# Designing a minibinder against ribosomal protein bS6

The target was the small ribosomal subunit protein bS6 from Actinomycetota.

Target sequence: MRPYEIMIILDASLEEESVRALVDRATELIRSGGGNPGSVNRWGRRRFAYELDHRWEGEYVLLEATAQPETMADLHRMLSLADEVLRHKVLRLPEDSGATAAHRSDGVGDRGEPIHERS

Starting binder: MSEEEKELERAIKRLIEEIDMVIAMMEMEVNFLKQGKVSPRTARRRLRQRYRELMRLIRELARRLAAQ

Predicted structure:
Amino acid sequence: MRPYEIMIILDASLEEESVRALVDRATELIRSGGGNPGSVNRWGRRRFAYELDHRWEGEYVLLEATAQPETMADLHRMLSLADEVLRHKVLRLPEDSGATAAHRSDGVGDRGEPIHERS
Amino acid sequence: MSEEEKELERAIKRLIEEIDMVIAMMEMEVNFLKQGKVSPRTARRRLRQRYRELMRLIRELARRLAAQ
């Protein structure tokens, strides 16, 4: 089991329910593989440095999880096939980077409270 | 245009996309730090990891630009 961050760039025109459905599908895939989904943080719309699939912006979602590499491979494939996902990137975190360092005062792991459209 | 040159162009575009995504991840971490959602020590460790990944991508980009 290793900690990961998954950046997911979604079609900016998606309705909230579609965004939520995708995130739920991703977290359920992680759980079914024996992993533990962590925080889900919505960065909101961000412009691309270049045109991507005839778009200049996307909805950015950051998902944290602890999972087996095989589960992350399955997630990678699912995200690659989803039409609403423009791009994604899986990055392995340093182990205990958030939880251990936050042990004292900021509570255990940001529970991934969604930043409301980044405000 | 040779097939190798087309592959190089695609690889470069992919690397640029990944670099932009890593930058977005760093921006989010700085915002979490500002909001008190992560400790400064944790943010520093995660930003260092993001920086290492960014530099890896930049070196890979430079390597591909030098290769023929």

All structures and binding outcomes here were predicted by computation, and none was measured.

## The two helices against the target's strands

The first variant changed binder Met21 to Phe and Arg46 to Thr. Met21, in the first helix, had lain against target Ile9, Arg87, His88 and Lys89, while Arg46, in the second, had formed salt bridges with target Glu5 and Glu64. The modelled interaction got weaker, and the starting design remained the parent sequence. No reliable pose emerged, so the role of each substitution was unclear.

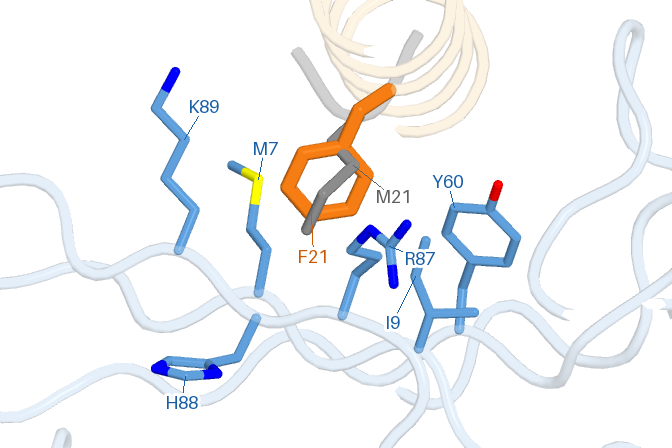
Met21 to Phe near target Ile9, Arg87, His88 and Lys89, with the old side chain gray, the new one orange and target residues blue. Throughout, dashed lines are the polar contacts of just the one model drawn; the discussion ignores those that don't recur across predictions.

Next came Phe32 to Arg, Arg46 to Lys and Gln49 to Thr. Phe32 had touched target Asn41, and Gln49 target Pro94. The modelled interaction got stronger, and all three were kept. In a shifted pose, Arg32 hydrogen-bonded to target Asn41, Lys46 preserved both salt bridges, and Thr49 met target Leu91, Leu93 and Pro94. Better polar pairing and broader packing may both have helped.

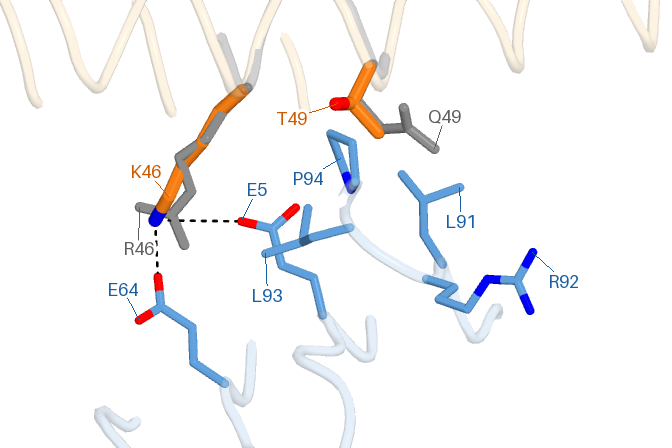
Arg46 to Lys and Gln49 to Thr near target Glu5, Glu64, Leu91, Leu93 and Pro94, with the old binder laid onto the new pose.

Met25 to Phe was paired with Arg50 to Ala. Met25 had rested on target Met7 and Leu91, and Arg50 had paired with target Glu5. This strengthened the modelled interaction and became the parent sequence. Phe25 additionally reached target Glu5, Leu62 and Lys89, plausibly covering this largely nonpolar patch more fully. Ala50 made little contact, but the pose shifted and binder Arg32 took over the bridge to Glu5.

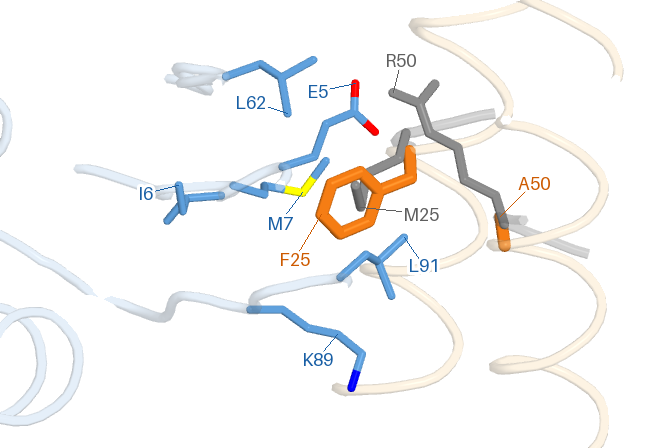
Met25 to Phe and Arg50 to Ala near target Glu5, Met7, Leu62, Lys89 and Leu91.

## The central patch and its flanking charges

Ala24, which sat against target Met7, Arg46 and Tyr60, was changed to Glu, together with Phe25 to Ile at the central patch. The modelled interaction became much weaker, and both were discarded. No dependable pose was found. Burying a carboxylate could have been costly, as could branching close to the backbone at position 25.

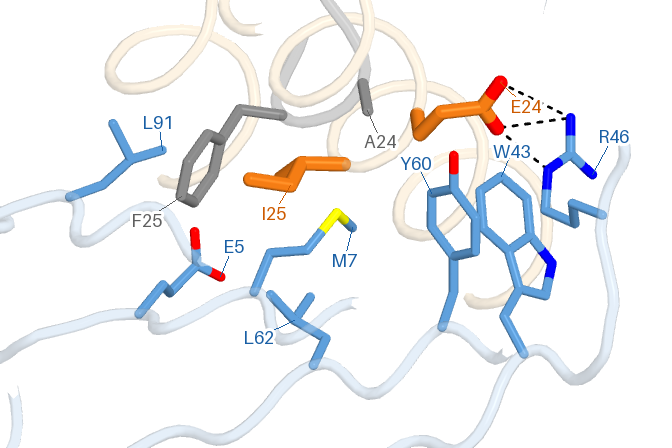
Phe25 to Ile and Ala24 to Glu near target Met7, Trp43, Arg46, Tyr60 and Leu62.

Another variant combined Ala24 to Leu with Glu18 to Asp, altering a salt-bridge partner of target Lys89. Again the modelled interaction was far weaker, and the parent sequence stood. Asp18 scarcely reached Lys89. Leu24 met target Met7, Trp43 and Tyr60, but the binder moved, losing contacts with target Tyr50 and Arg46. The larger side chain may have displaced the helix.

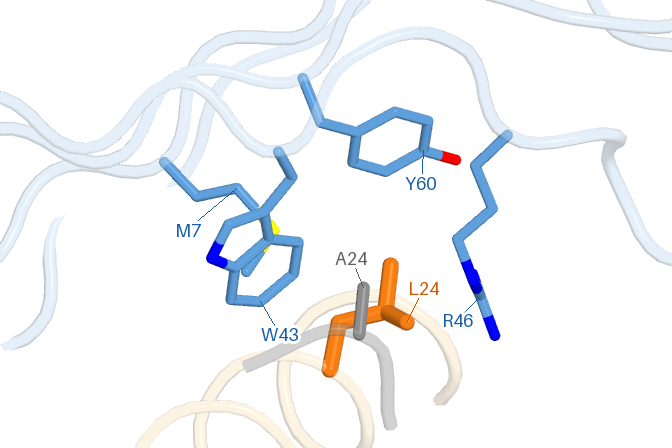
Ala24 to Leu near target Met7, Trp43, Arg46 and Tyr60.

Arg32 to Lys and Glu53 to Ser followed. Arg32 had bridged to target Glu5, while Glu53 had paired with target Lys89 and leaned on target Leu91. The modelled interaction weakened sharply, and neither was kept. Lys32 bridged to both Glu5 and Glu64 of the target, whereas Ser53 only grazed Lys89, making the loss of Glu53 the likelier cause.

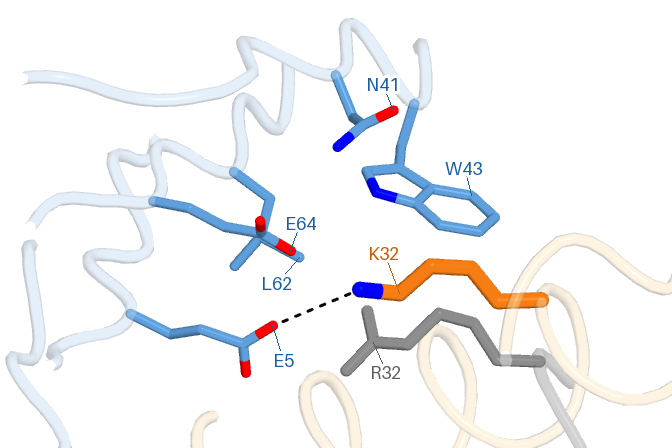
Arg32 to Lys near target Glu5, Asn41 and Glu64.

Phe25 to Met was then combined with Lys46 to Val. Besides its two salt bridges, Lys46 had packed against target Leu93. The variant was dropped for a weaker modelled interaction. Met25 missed target Leu62, and Val46 still touched target Glu5 and Leu93 but had no charge to offer the acidic pair, which probably mattered.

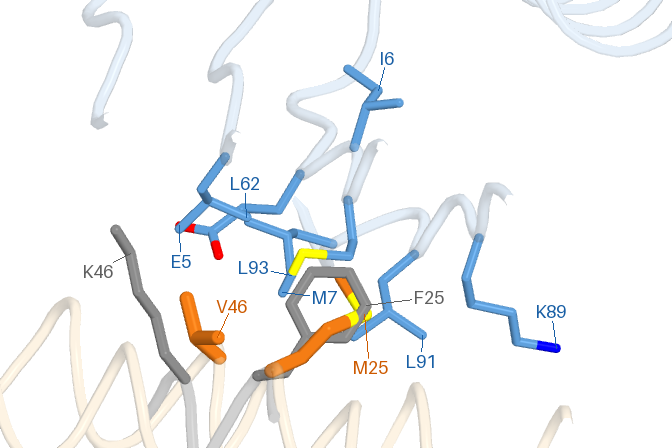
Phe25 to Met and Lys46 to Val near target Glu5, Met7, Leu62, Leu91 and Leu93.

The next substitutions were Glu17 to Arg, Phe25 to Val and Arg56 to Met. Glu17 had paired with target Arg87 and touched target Leu52, and Arg56 had sat near the like charge of target Lys89. A much weaker modelled interaction left the parent sequence in place. With no trustworthy pose, repulsion from Arg87 and an underfilled central patch were only possible explanations.

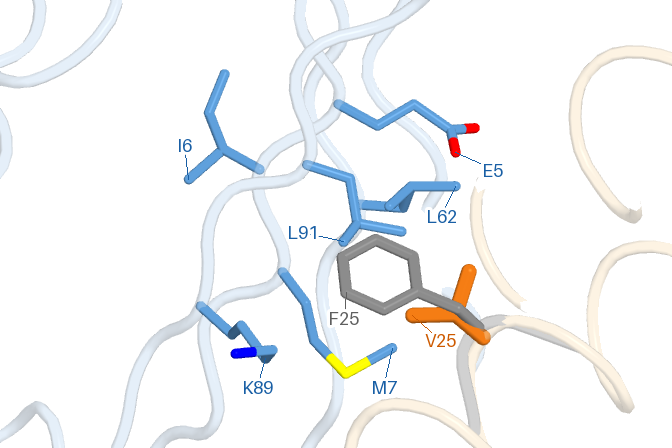
Phe25 to Val near target Met7, Leu62 and Leu91, with the variant laid onto the earlier pose.

Glu18 to Asp, beside target Lys89, returned with Thr42 to Val, at a residue that had only brushed target Asp106. The modelled interaction got weaker, and both were set aside. Asp18 kept the salt bridge this time, and Val42 made no lasting contact. The pose shifted and binder Asp20 lost its bridge to target Arg46, perhaps because the shorter acid pulled on the helix.

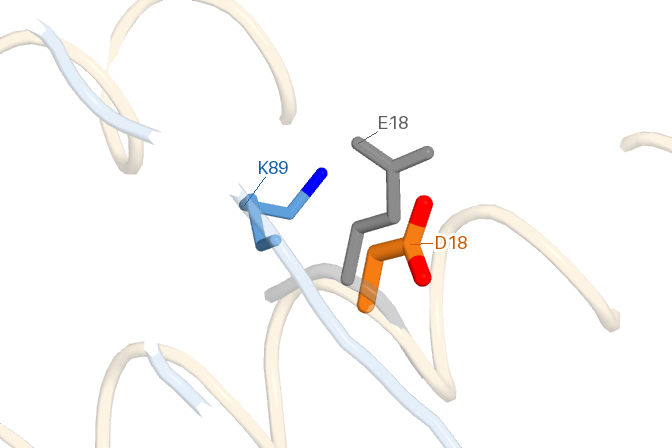
Glu18 to Asp beside target Lys89.

## The rim of the interface

Asp20 to His came with Glu29 to Asn. Asp20 had paired with target Arg46 and hydrogen-bonded to the backbone of target Ala49, while Glu29 had lain near the like-charged target Glu5. The modelled interaction grew stronger, giving a new parent sequence. His20 packed against target Ala49 and Tyr50, Asn29 hydrogen-bonded to Glu5, and binder Arg32 gained target Ser39 and Glu64. Relief of the repulsion plausibly contributed.

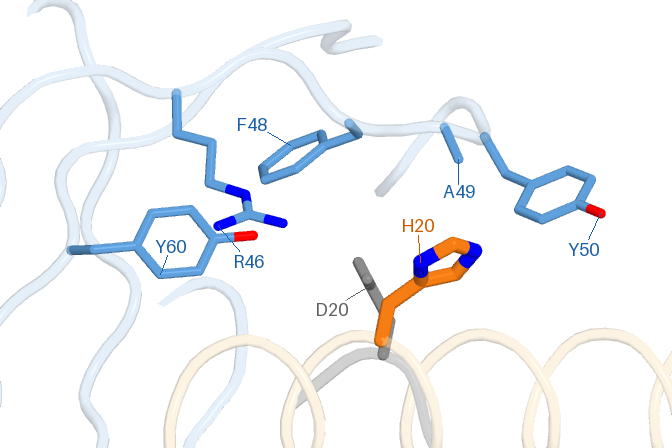
Asp20 to His near target Arg46, Ala49, Tyr50 and Tyr60.

Binder Glu27 to Val and Ser39 to His were tested together. Glu27 had touched target Trp43 and paired with target Arg46, and Ser39, in the binder's loop, had skimmed target Asp106. The modelled interaction was about the same, and the parent sequence was retained. Val27 still met Trp43 and His39 found no stable partner, suggesting that the salt bridge was dispensable.

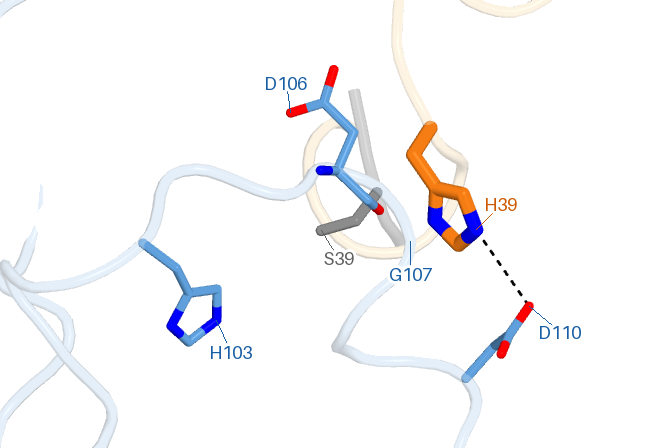
Binder Ser39 to His near target His103, Asp106 and Asp110.

Glu17 to Gln, Glu18 to His and Lys46 to Arg altered the partners of target Arg87, Lys89 and the Glu5 and Glu64 pair, respectively. The modelled interaction got far weaker, and all were rejected. No credible pose resulted. Since Arg had bridged that pair in the starting design, suspicion fell more on losing the two acids.

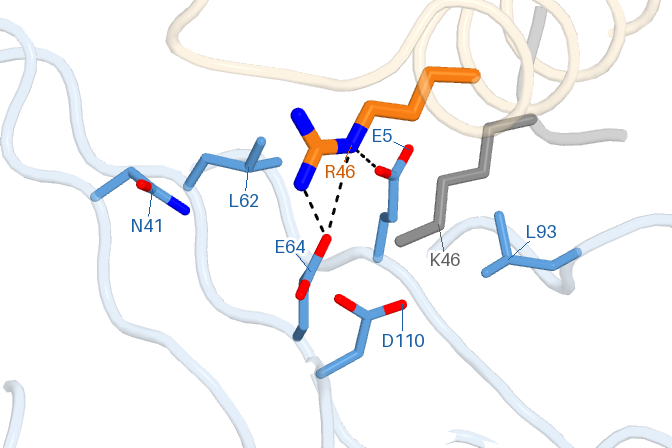
Lys46 to Arg near target Glu5, Glu64 and Leu93.

Met21 to Phe reappeared, now with Lys46 to His, at the bridge to the acidic pair. Met21 had touched target Met7, Ile9 and Arg87 through Lys89. The modelled interaction weakened, so the parent sequence stayed. Phe21 kept the same neighbours in a shifted pose, but His46 turned to target Trp43 and Leu62, and its lost salt bridges were a likely cost.

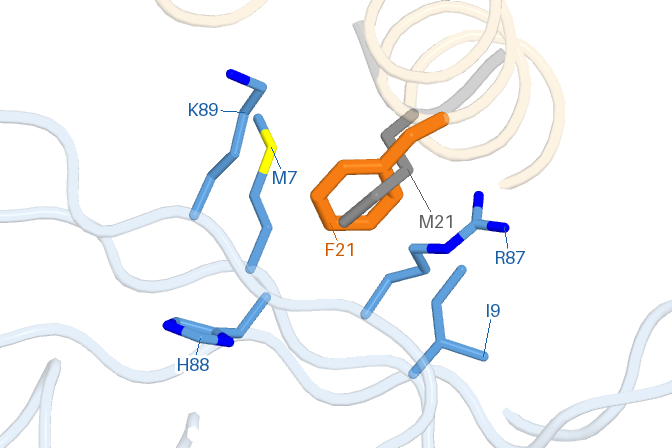
Met21 to Phe near target Met7, Ile9, Arg87, His88 and Lys89.

Glu27, beside target Trp43 and Arg46, was next changed to Ile, along with Arg45 to Ile. Arg45 had rested on target Pro94 and paired with target Asp96. The modelled interaction got stronger, and both were carried forward. The pose shifted, with Ile27 on Trp43 and Ile45 on Pro94. Nonpolar contact with these rings may have outweighed the lost salt bridges.

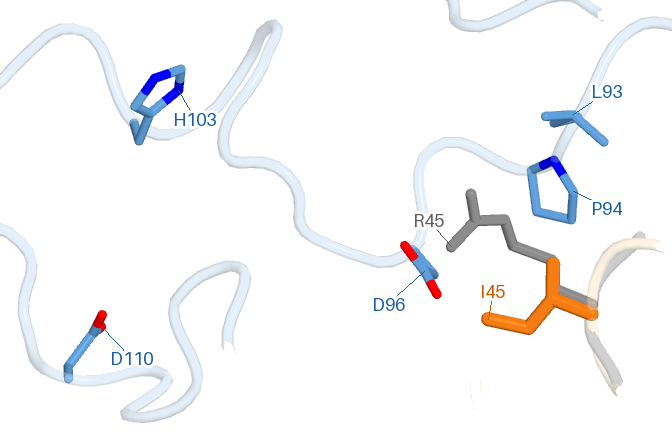
Arg45 to Ile near target Leu93, Pro94 and Asp96.

## The nonpolar contacts and their polar neighbours

Phe25 to Met accompanied Leu33 to Phe. Phe25 by then spanned target Glu5, Ile6, Met7, Leu62, Lys89 and Leu91, while Leu33 had no regular partner. The modelled interaction was essentially unchanged, and neither was adopted. Met25 lost Ile6 and Lys89 but kept the rest, and Phe33 stayed clear of the target, so Met appeared adequate in this setting.

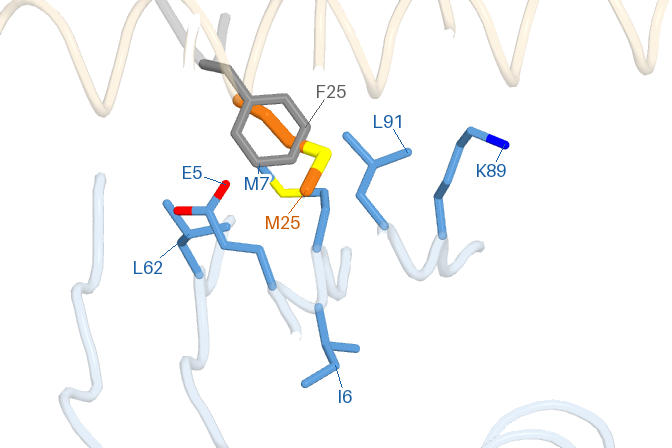
Phe25 to Met near target Ile6, Met7, Leu62, Lys89 and Leu91.

The same Phe25 to Met was joined by Lys46 to Phe, facing target Glu5 and Glu64. This time the modelled interaction was weaker, and the parent sequence held. Phe46 touched both acids and target Leu93 and Ala99, without salt bridges. Because Met25 had just been tolerated, the missing charge was the probable cause.

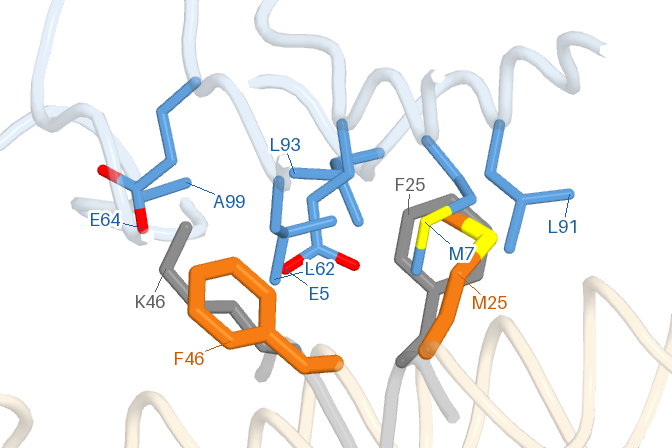
Phe25 to Met and Lys46 to Phe near target Glu5, Met7, Glu64, Leu91 and Leu93.

Arg32 to Thr came with Arg56 to Asp. Arg32 had engaged target Glu5, Ser39, Asn41 and Glu64, and Arg56 had remained near target Lys89. The modelled interaction got weaker, and the variant was discarded. The pose moved, Thr32 barely reached Asn41, and Asp56 found no partner. Removing a repulsion apparently did not repay the lost polar network.

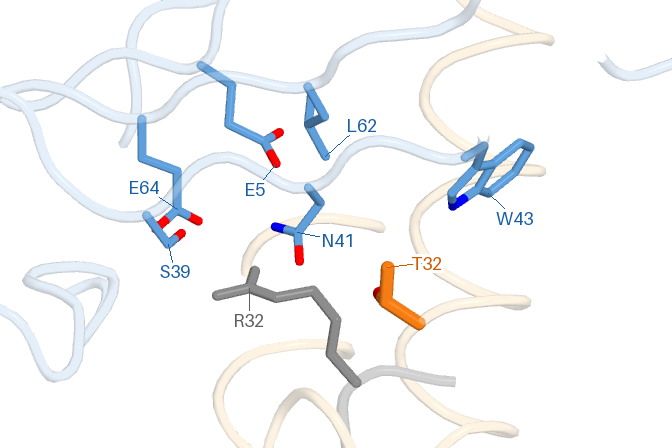
Arg32 to Thr near target Glu5, Ser39, Asn41 and Glu64.

Glu17 to Leu and Ile45 to Tyr replaced the partners of target Arg87 and Pro94. The modelled interaction became much weaker, and neither was retained. Leu17 went to target Tyr50 and Tyr45 to target Ser97, so either lost contact could have been responsible.

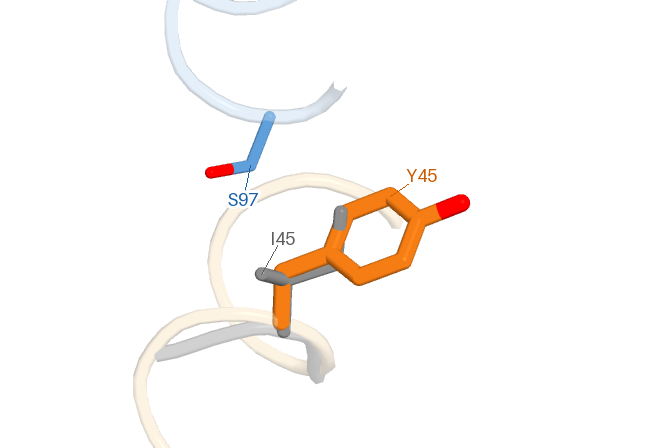
Ile45 to Tyr beside target Ser97, with the old binder laid onto the new pose.

## What the target wants from a binder

The best design was the parent sequence that introduced Ile27 and Ile45. It also carried His20, Phe25, Asn29, Arg32, Lys46, Thr49 and Ala50. Its predicted interface was confident, and its modelled interaction was much stronger than the starting design's.

Final binder: MSEEEKELERAIKRLIEEIHMVIAFMIMNVNRLKQGKVSPRTARIKLRTAYRELMRLIRELARRLAAQ

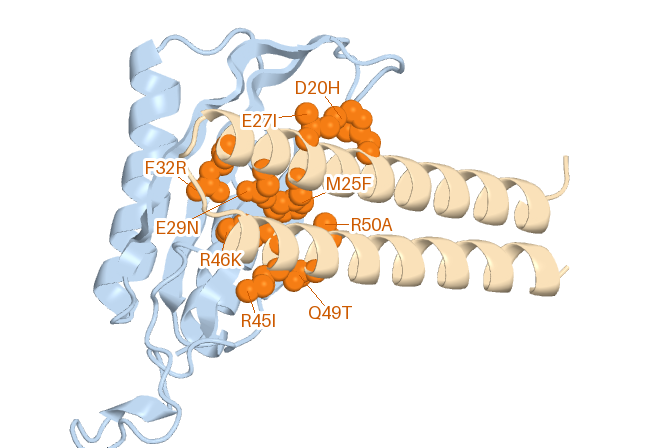
The final complex, with the target pale blue, the binder pale orange and side chains that differ from the start as orange spheres.

Substitutions were always made together, so individual preferences remained inferences. The predictions favored a nonpolar centre: Met21 on target Ile9, Phe or Met at 25 over target Met7, Leu62 and Leu91, Met28 and Ile27 against target Trp43, and a small Ala24 beside target Tyr60. At the rim, they favored His20 on target Tyr50, Ile45 on target Pro94 and Thr49 on target Leu93.

Around this centre they favored complementary charges. Arg32 and Lys46 faced target Glu5 and Glu64, with neutral Asn29 alongside, while Glu17 paired with target Arg87, and Glu18 and Glu53 with target Lys89. The predictions argued against variants that removed or shortened those acids, lost the positive charge at 32 or 46, enlarged position 24, or placed Phe at 21 or Ile or Val at 25.